Q: The target is an AraC family transcriptional regulator from Eubacterium limosum, possibly just one domain of it.

Target sequence: MHYEITELSPRTITGITARNNNFSPGSAEVIGGLWQQLYNGVYLGIPDKVNSRTIALYNHYESDEKGDYDITVGCETAPSAPLPQGLSVQTIPGGRYARFRVQGDVQSAVTDFWQALWQLPLDRRFEADFEEYTGTDPQNMTIDIYISLR

Starting minibinder sequence: MKFELIFYAKAKKTGKKIRFRFVLEKDNLTDDDIELVERIFQMHYYFDNKNDTVTDESIKIKRLQ

A model of the two together, with the target as the first chain:
Amino acid sequence: MHYEITELSPRTITGITARNNNFSPGSAEVIGGLWQQLYNGVYLGIPDKVNSRTIALYNHYESDEKGDYDITVGCETAPSAPLPQGLSVQTIPGGRYARFRVQGDVQSAVTDFWQALWQLPLDRRFEADFEEYTGTDPQNMTIDIYISLR
Amino acid sequence: MKFELIFYAKAKKTGKKIRFRFVLEKDNLTDDDIELVERIFQMHYYFDNKNDTVTDESIKIKRLQ
């Protein structure tokens, strides 16, 4: 599994957020529900998007991948963007990240990535991890996945 | 100002005709806006139709008063 270490500046994400746990019943449905809401109206309603890309942000980890975390689906927005009722704003902190690039079907490529990541001896910080989606064809998306490092 | 965007396409698996209509309220319609609505159309269809996709896409854009 190939990745590049990169330093990021802080970024602002506006979207819809839910609390999740990978070991709870229905955890996949929590994430899928956020994507459904995004594409059923929320996406158009996010103000001051800096680009057309969509983002899944995992943050506010209770511990590691076994604990509770927040999941936000949305877009990068200007830091000064207004916050519509029902949406949340999140910050991707600056710092060191491992950047992976995956390409393919929007569902299977991401699932396969996370399964492989959990086997990788990476010094993860568990502060903020995010997926950035490019393209319009759900069977042929480019997905950059950033994993925060210590 | 309001813009009406209508996407026409065919289901890849069945050939069935597809029509999606969007209305955006913006001062100007940009290429990023069009790509955003294109992604909504494609992803919405994909998730709602057992991961089928579309072919033969076209778009009609009209400014509404």

A: Every structure and every rise or fall in binding here is a computed prediction, unchecked by measurement.

Q: What happens with Ile40 to Trp, in the binder's first helix?

A: Computed binding stays about level, so the start remains the running best. Ile40 rests against target Tyr43 and Leu44. Trp keeps both, touches target Tyr39 and hydrogen-bonds to its backbone, but binder Arg39 loses its contact with that residue, perhaps offsetting the gain.

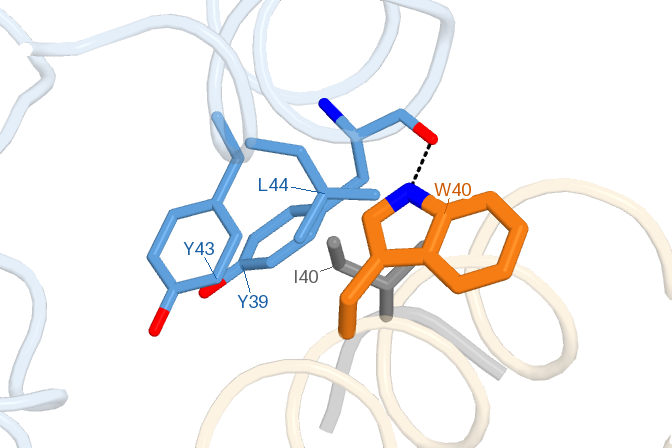
Ile40 to Trp beside target Tyr39, Tyr43 and Leu44, with the old side chain gray, the new one orange and target residues blue. Here and below, any dashes link polar atoms that lie close in one sampled model; only those that persist from model to model count as bonds in the text.

Q: What about Leu36 to Asp, Arg39 to Lys and Tyr46 to Gln together?

A: Computed binding drops sharply, with no reliable placement on the target. Originally, Leu36 touches target Tyr43, Leu44 and Lys49; Arg39 hydrogen-bonds to target Tyr43 and the backbone of Ser52 and Gly135; and Tyr46 lies against target Val106, Gln107 and Pro138. All three helix positions change at once, so none can be singled out.

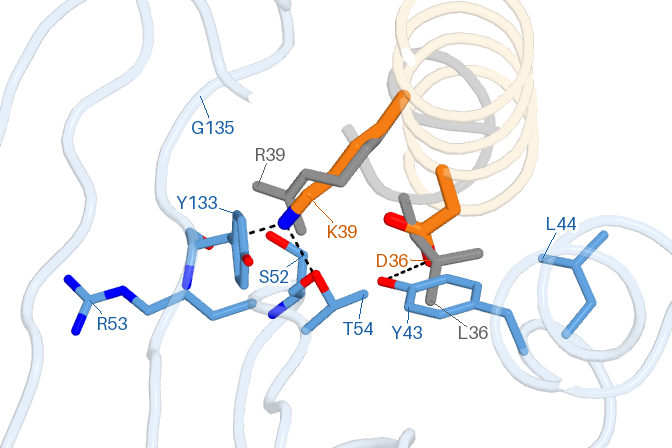
Arg39 to Lys and Leu36 to Asp, with target Tyr43, Leu44, Ser52 and Gly135.

Q: And Glu35 to His, in the same helix?

A: Predicted binding hardly moves. Glu35 hydrogen-bonds to Ser52 in a target loop, while His only grazes Ser52 and Thr136. That bond appears dispensable.

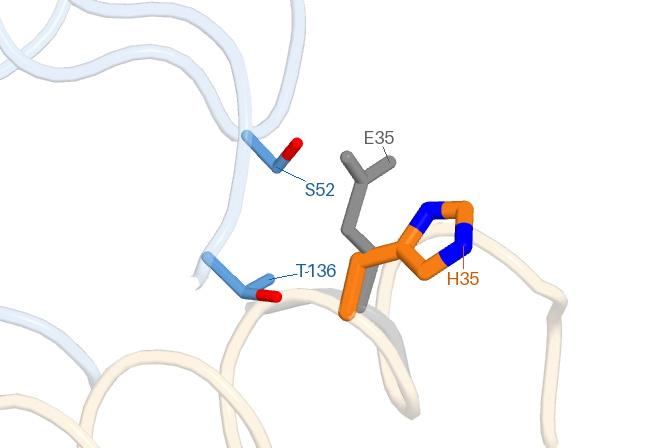
Glu35 to His, with target Ser52 and Thr136.

Q: How does Met43 to Arg fare?

A: It is predicted to weaken binding. Met43, further along the helix, nestles among target Tyr39, Val106 and Pro138. Arg gains a hydrogen bond to Tyr39 but loses Val106. This largely nonpolar patch probably suits a flexible hydrophobic chain better than a charge.

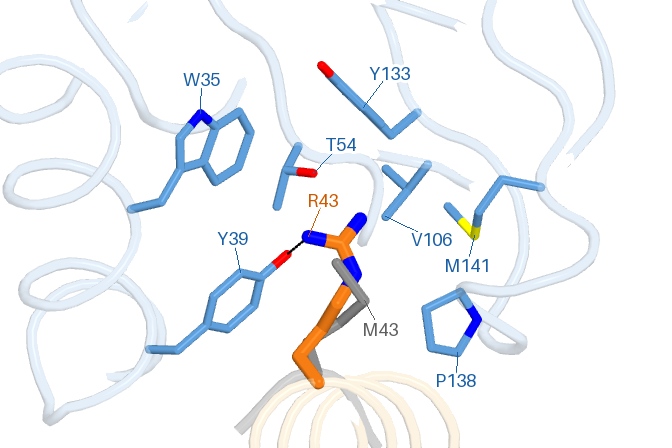
Met43 to Arg, with target Tyr39, Val106 and Pro138.

Q: What does Arg39 to Ser do?

A: Computed binding is essentially unchanged. Ser gives up the arginine's hydrogen bonds and its contact with target Tyr39 and Tyr43, touching only target Thr136. Well connected as it looks, Arg39 seems replaceable.

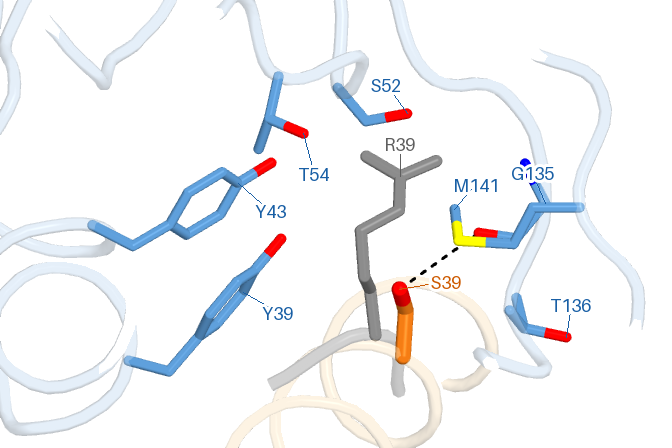
Arg39 to Ser, with target Tyr39, Tyr43, Ser52, Gly135 and Thr136.

Q: What about Leu24 to Val, Glu35 to Asn and Thr53 to Leu?

A: The trio is predicted to weaken binding greatly, and its position on the target becomes uncertain. Beforehand, Leu24 on the binder's second strand touches target Leu44, Glu35 bonds to target Ser52, and Thr53 in a binder loop meets target Gln139. Position 35 tolerates His, which casts some suspicion on the other changes without isolating a cause.

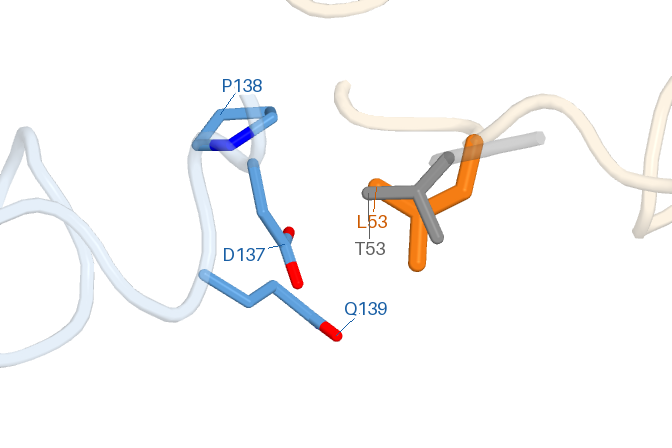
Thr53 to Leu, with target Asp137, Pro138 and Gln139.

Q: And Tyr46 to Arg alone?

A: Computed binding goes down steeply. Tyr46 hydrogen-bonds to target Asp105 while covering Val106, Gln107 and Pro138. The mutant has no trustworthy bound arrangement, even though Arg could in principle pair with Asp105. The broad aromatic ring probably matters.

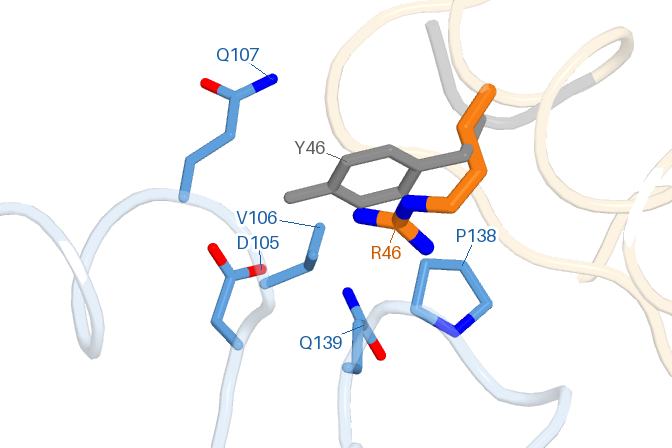
Tyr46 to Arg, laid onto the earlier design's pose, with target Asp105, Val106, Gln107 and Pro138.

Q: How about Tyr46 to His?

A: This is predicted to weaken binding, though less than Arg. Again the placement is too uncertain to read contacts. A smaller, more polar ring may be unable to both cover target Val106 and Pro138 and reach Asp105.

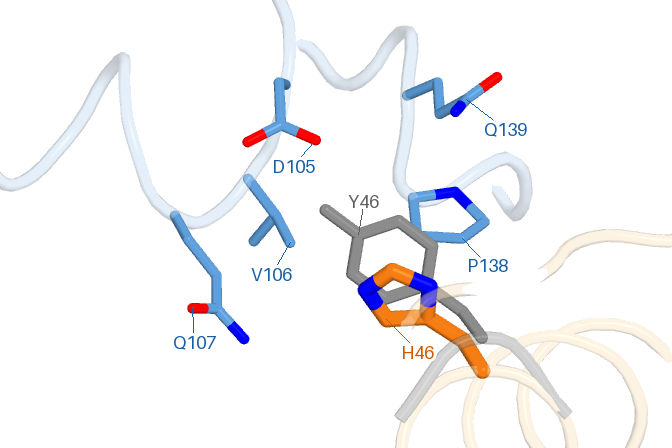
Tyr46 to His, with target Asp105, Val106, Gln107 and Pro138.

Q: What comes of Ile40 to Ala?

A: Computed binding goes up, making this the running best. Ala still touches target Tyr43 and Leu44. Binder Arg39 adds a hydrogen bond to the backbone of target Tyr133, and binder His44 shifts from target Asn40 toward Tyr39. The helix may settle differently, but the contacts leave the gain unexplained: the neutral Trp mutant also makes that Tyr133 bond.

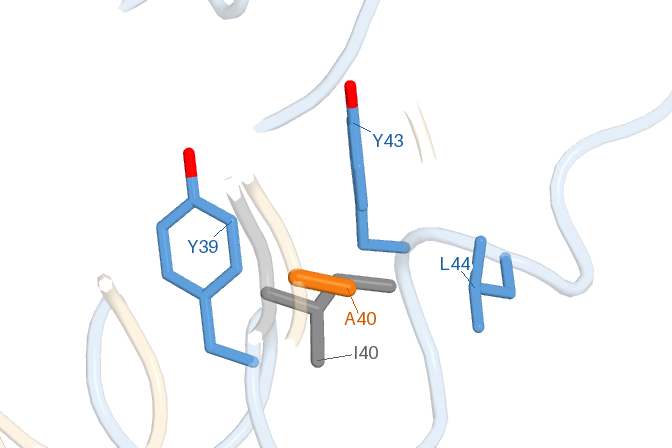
Ile40 to Ala, with target Tyr39, Tyr43 and Leu44.

Q: On that background, what about Arg39 to Tyr?

A: Predicted binding holds steady, and Arg stays. Tyr trades the arginine's hydrogen bonds for ones to target Tyr39 and Thr54, and adds contact with target Thr136 and Met141. Very different side chains evidently serve about equally here.

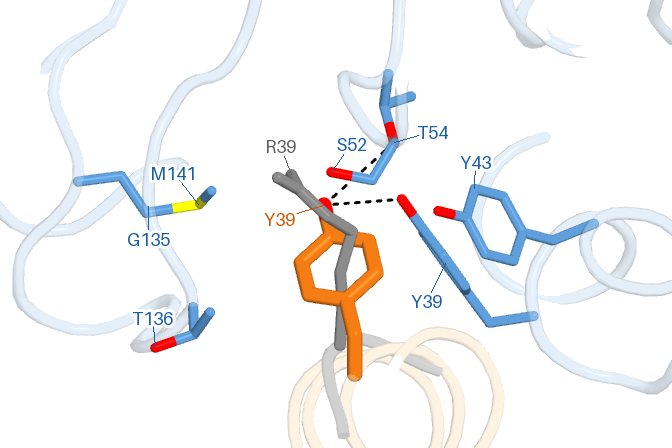
Arg39 to Tyr, with target Tyr39, Tyr43, Thr54, Thr136 and Met141.

Q: And Gln42 to Met, on the same helix?

A: There is little difference in computed binding. Gln touches target Thr136, and Met extends along that loop to Asp137 and Pro138. Binder Met43 meanwhile loses target Val106, which may cancel any benefit.

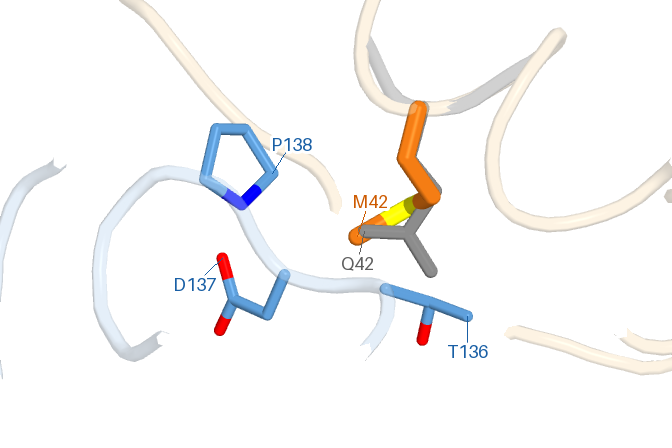
Gln42 to Met, with target Thr136, Asp137 and Pro138.

Q: What does Leu36 to Ser do?

A: It is predicted to strengthen binding and joins Ala40 in the running best. Leu touches target Tyr43, Lys49 and Ser52; Ser keeps only Tyr43 but hydrogen-bonds to it. Binder Glu35 and Glu38 also gain contacts with target Thr136. A small polar residue may let this stretch of helix fit better.

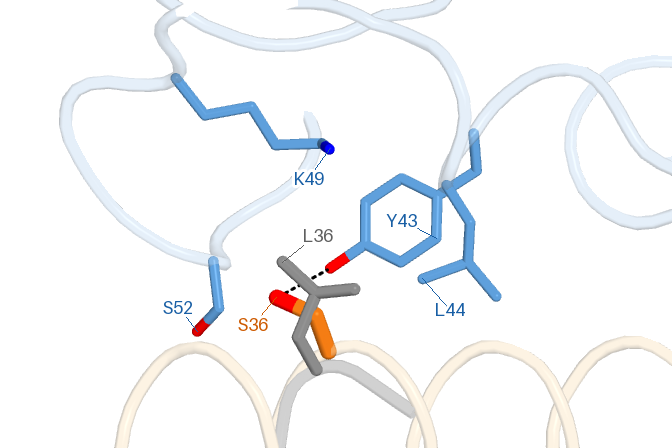
Leu36 to Ser, with target Tyr43, Leu44, Lys49 and Ser52.

Q: What about Arg39 to Lys, Met43 to Ser and Tyr46 to Arg?

A: Computed binding falls a long way, leaving no dependable model of the complex. The changes remove Met43 from target Tyr39, Pro138 and Met141, and Tyr46 from the Asp105 site. Tyr46 to Arg is very damaging alone and could suffice, while the other changes' shares are unknown.

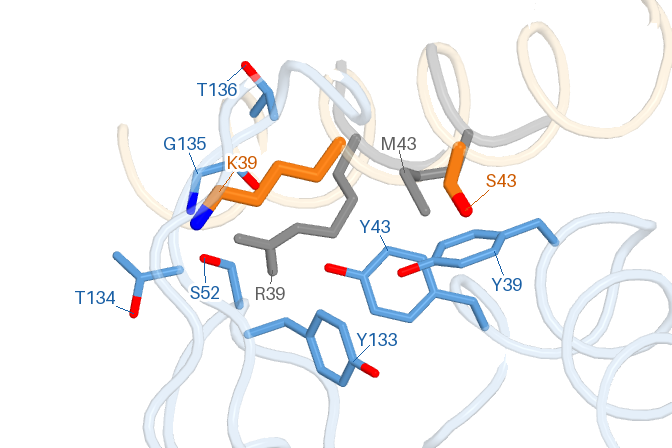
Arg39 to Lys and Met43 to Ser, laid onto the earlier design's pose, with target Tyr39, Tyr43, Ser52 and Gly135.

Q: And Lys12 to Arg, in a binder loop?

A: Computed binding barely shifts. Lys hydrogen-bonds to target Gln139, whereas Arg only brushes it, suggesting that this bond contributes little.

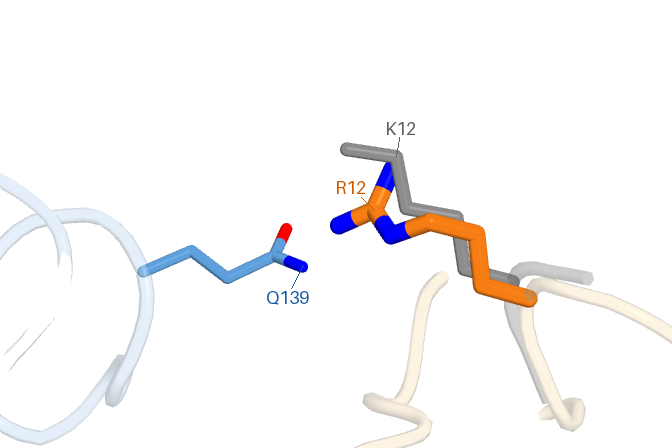
Lys12 to Arg, with target Gln139.

Q: How do His44 to Arg, Phe47 to Tyr and Asp48 to Asn fare?

A: Together they are predicted to strengthen binding, and all three enter the running best. They sit late in the binder helix, facing a target helix. Arg44 swaps a hydrogen bond to the backbone of target Tyr39 for contact with Tyr39 and Asn40. Tyr47, like Phe, lies against target Trp35, Gln36 and Tyr39. Asn48 hydrogen-bonds to target Gln36 and Asn40, where Asp had no lasting contact. Pairing amides is a plausible benefit, but the credit belongs to the set.

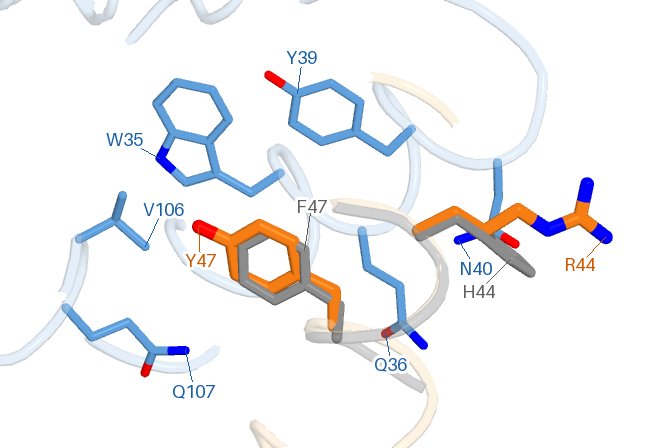
Phe47 to Tyr and His44 to Arg, with target Trp35, Gln36, Tyr39 and Asn40.

Q: From there, what about Tyr47 to Lys?

A: Computed binding goes down. Lys keeps target Trp35 but loses Gln36 and Tyr39, and binder Met43 loses target Val106 and Met141. A ring probably covers this aromatic surface better than a slender charged chain.

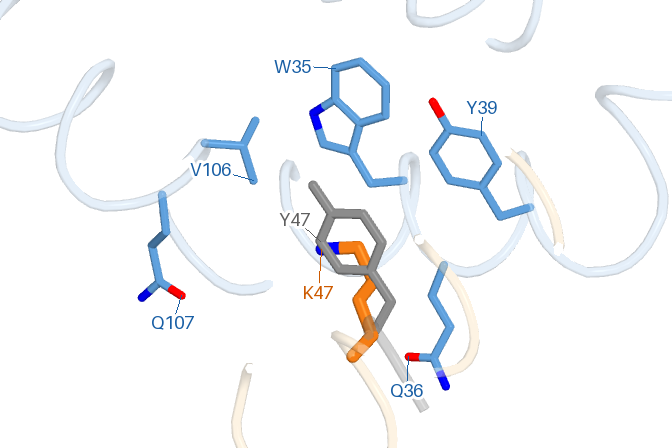
Tyr47 to Lys, with target Trp35, Gln36 and Tyr39.

Q: And Glu35 to Ala, Arg44 to Ala and Tyr47 to Thr?

A: Predicted binding weakens markedly. The shorter side chains scarcely reach the target, giving up the bond to its Ser52 and the close fit against its Trp35, Gln36, Tyr39 and Asn40. Losing the ring at 47 likely contributes, given the Lys result, though it is not isolated here.

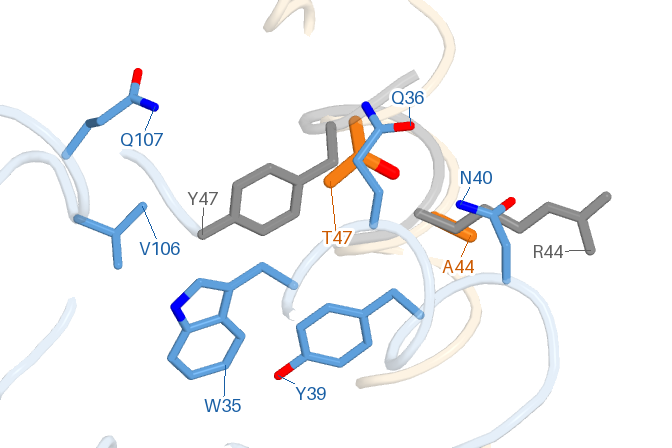
Tyr47 to Thr and Arg44 to Ala, with target Trp35, Gln36, Tyr39 and Asn40.

Q: What happens with Thr53 to Ala?

A: Computed binding is about the same, so Thr stays. Both residues touch target Gln139, and the threonine hydroxyl seems unnecessary.

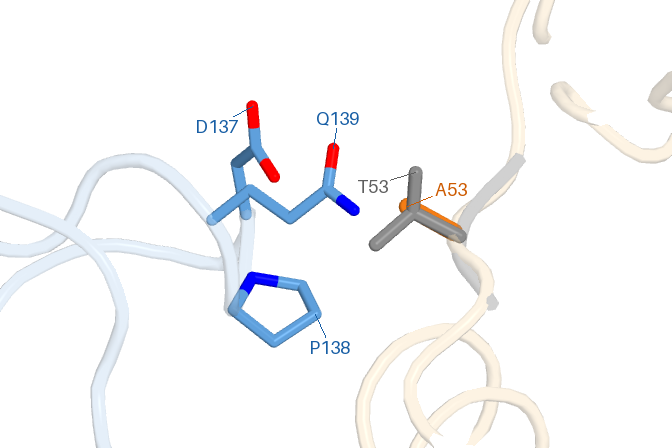
Thr53 to Ala, with target Asp137, Pro138 and Gln139.

Q: Which design is best overall?

A: The one carrying Leu36 to Ser, Ile40 to Ala, His44 to Arg, Phe47 to Tyr and Asp48 to Asn. It is predicted to bind far better than the start, with a confidently modelled interface.

Final sequence: MKFELIFYAKAKKTGKKIRFRFVLEKDNLTDDDIESVERAFQMRYYYNNKNDTVTDESIKIKRLQ

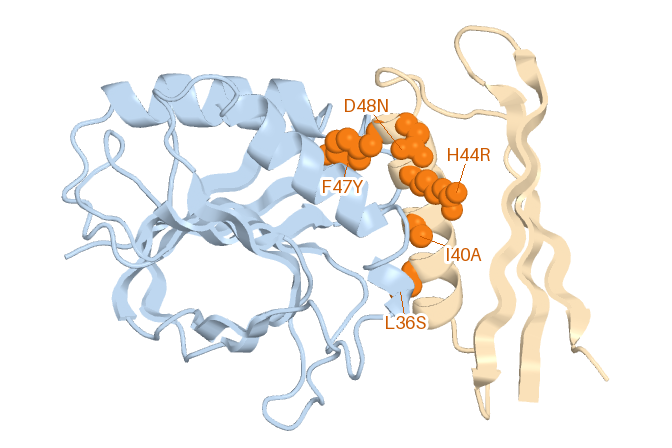
The whole final complex, with the target pale blue, the binder pale orange and side chains that differ from the start as orange spheres.

Q: What does this target want from a binder?

A: The predictions favor a helix anchored by binder positions 43, 46 and 47. They prefer hydrophobic Met at 43, against target Tyr39, Val106, Pro138 and Met141; Tyr at 46, bonding to target Asp105 and Gln107; and an aromatic ring at 47, over target Trp35, Gln36 and Tyr39. Arg44 and Asn48, near target Asn40, are favored as a set with Tyr47.

Facing target Tyr43, the predictions favor small residues, Ser36 and Ala40, although the serine's hydrogen bond is absent from the final model. Binder positions 12, 35, 39, 42 and 53 tolerate the single changes tried, and extra contacts there bring no clear computed gain. What the predictions argue against is putting a positive charge at 43, 46 or 47, or shrinking the ring at 46.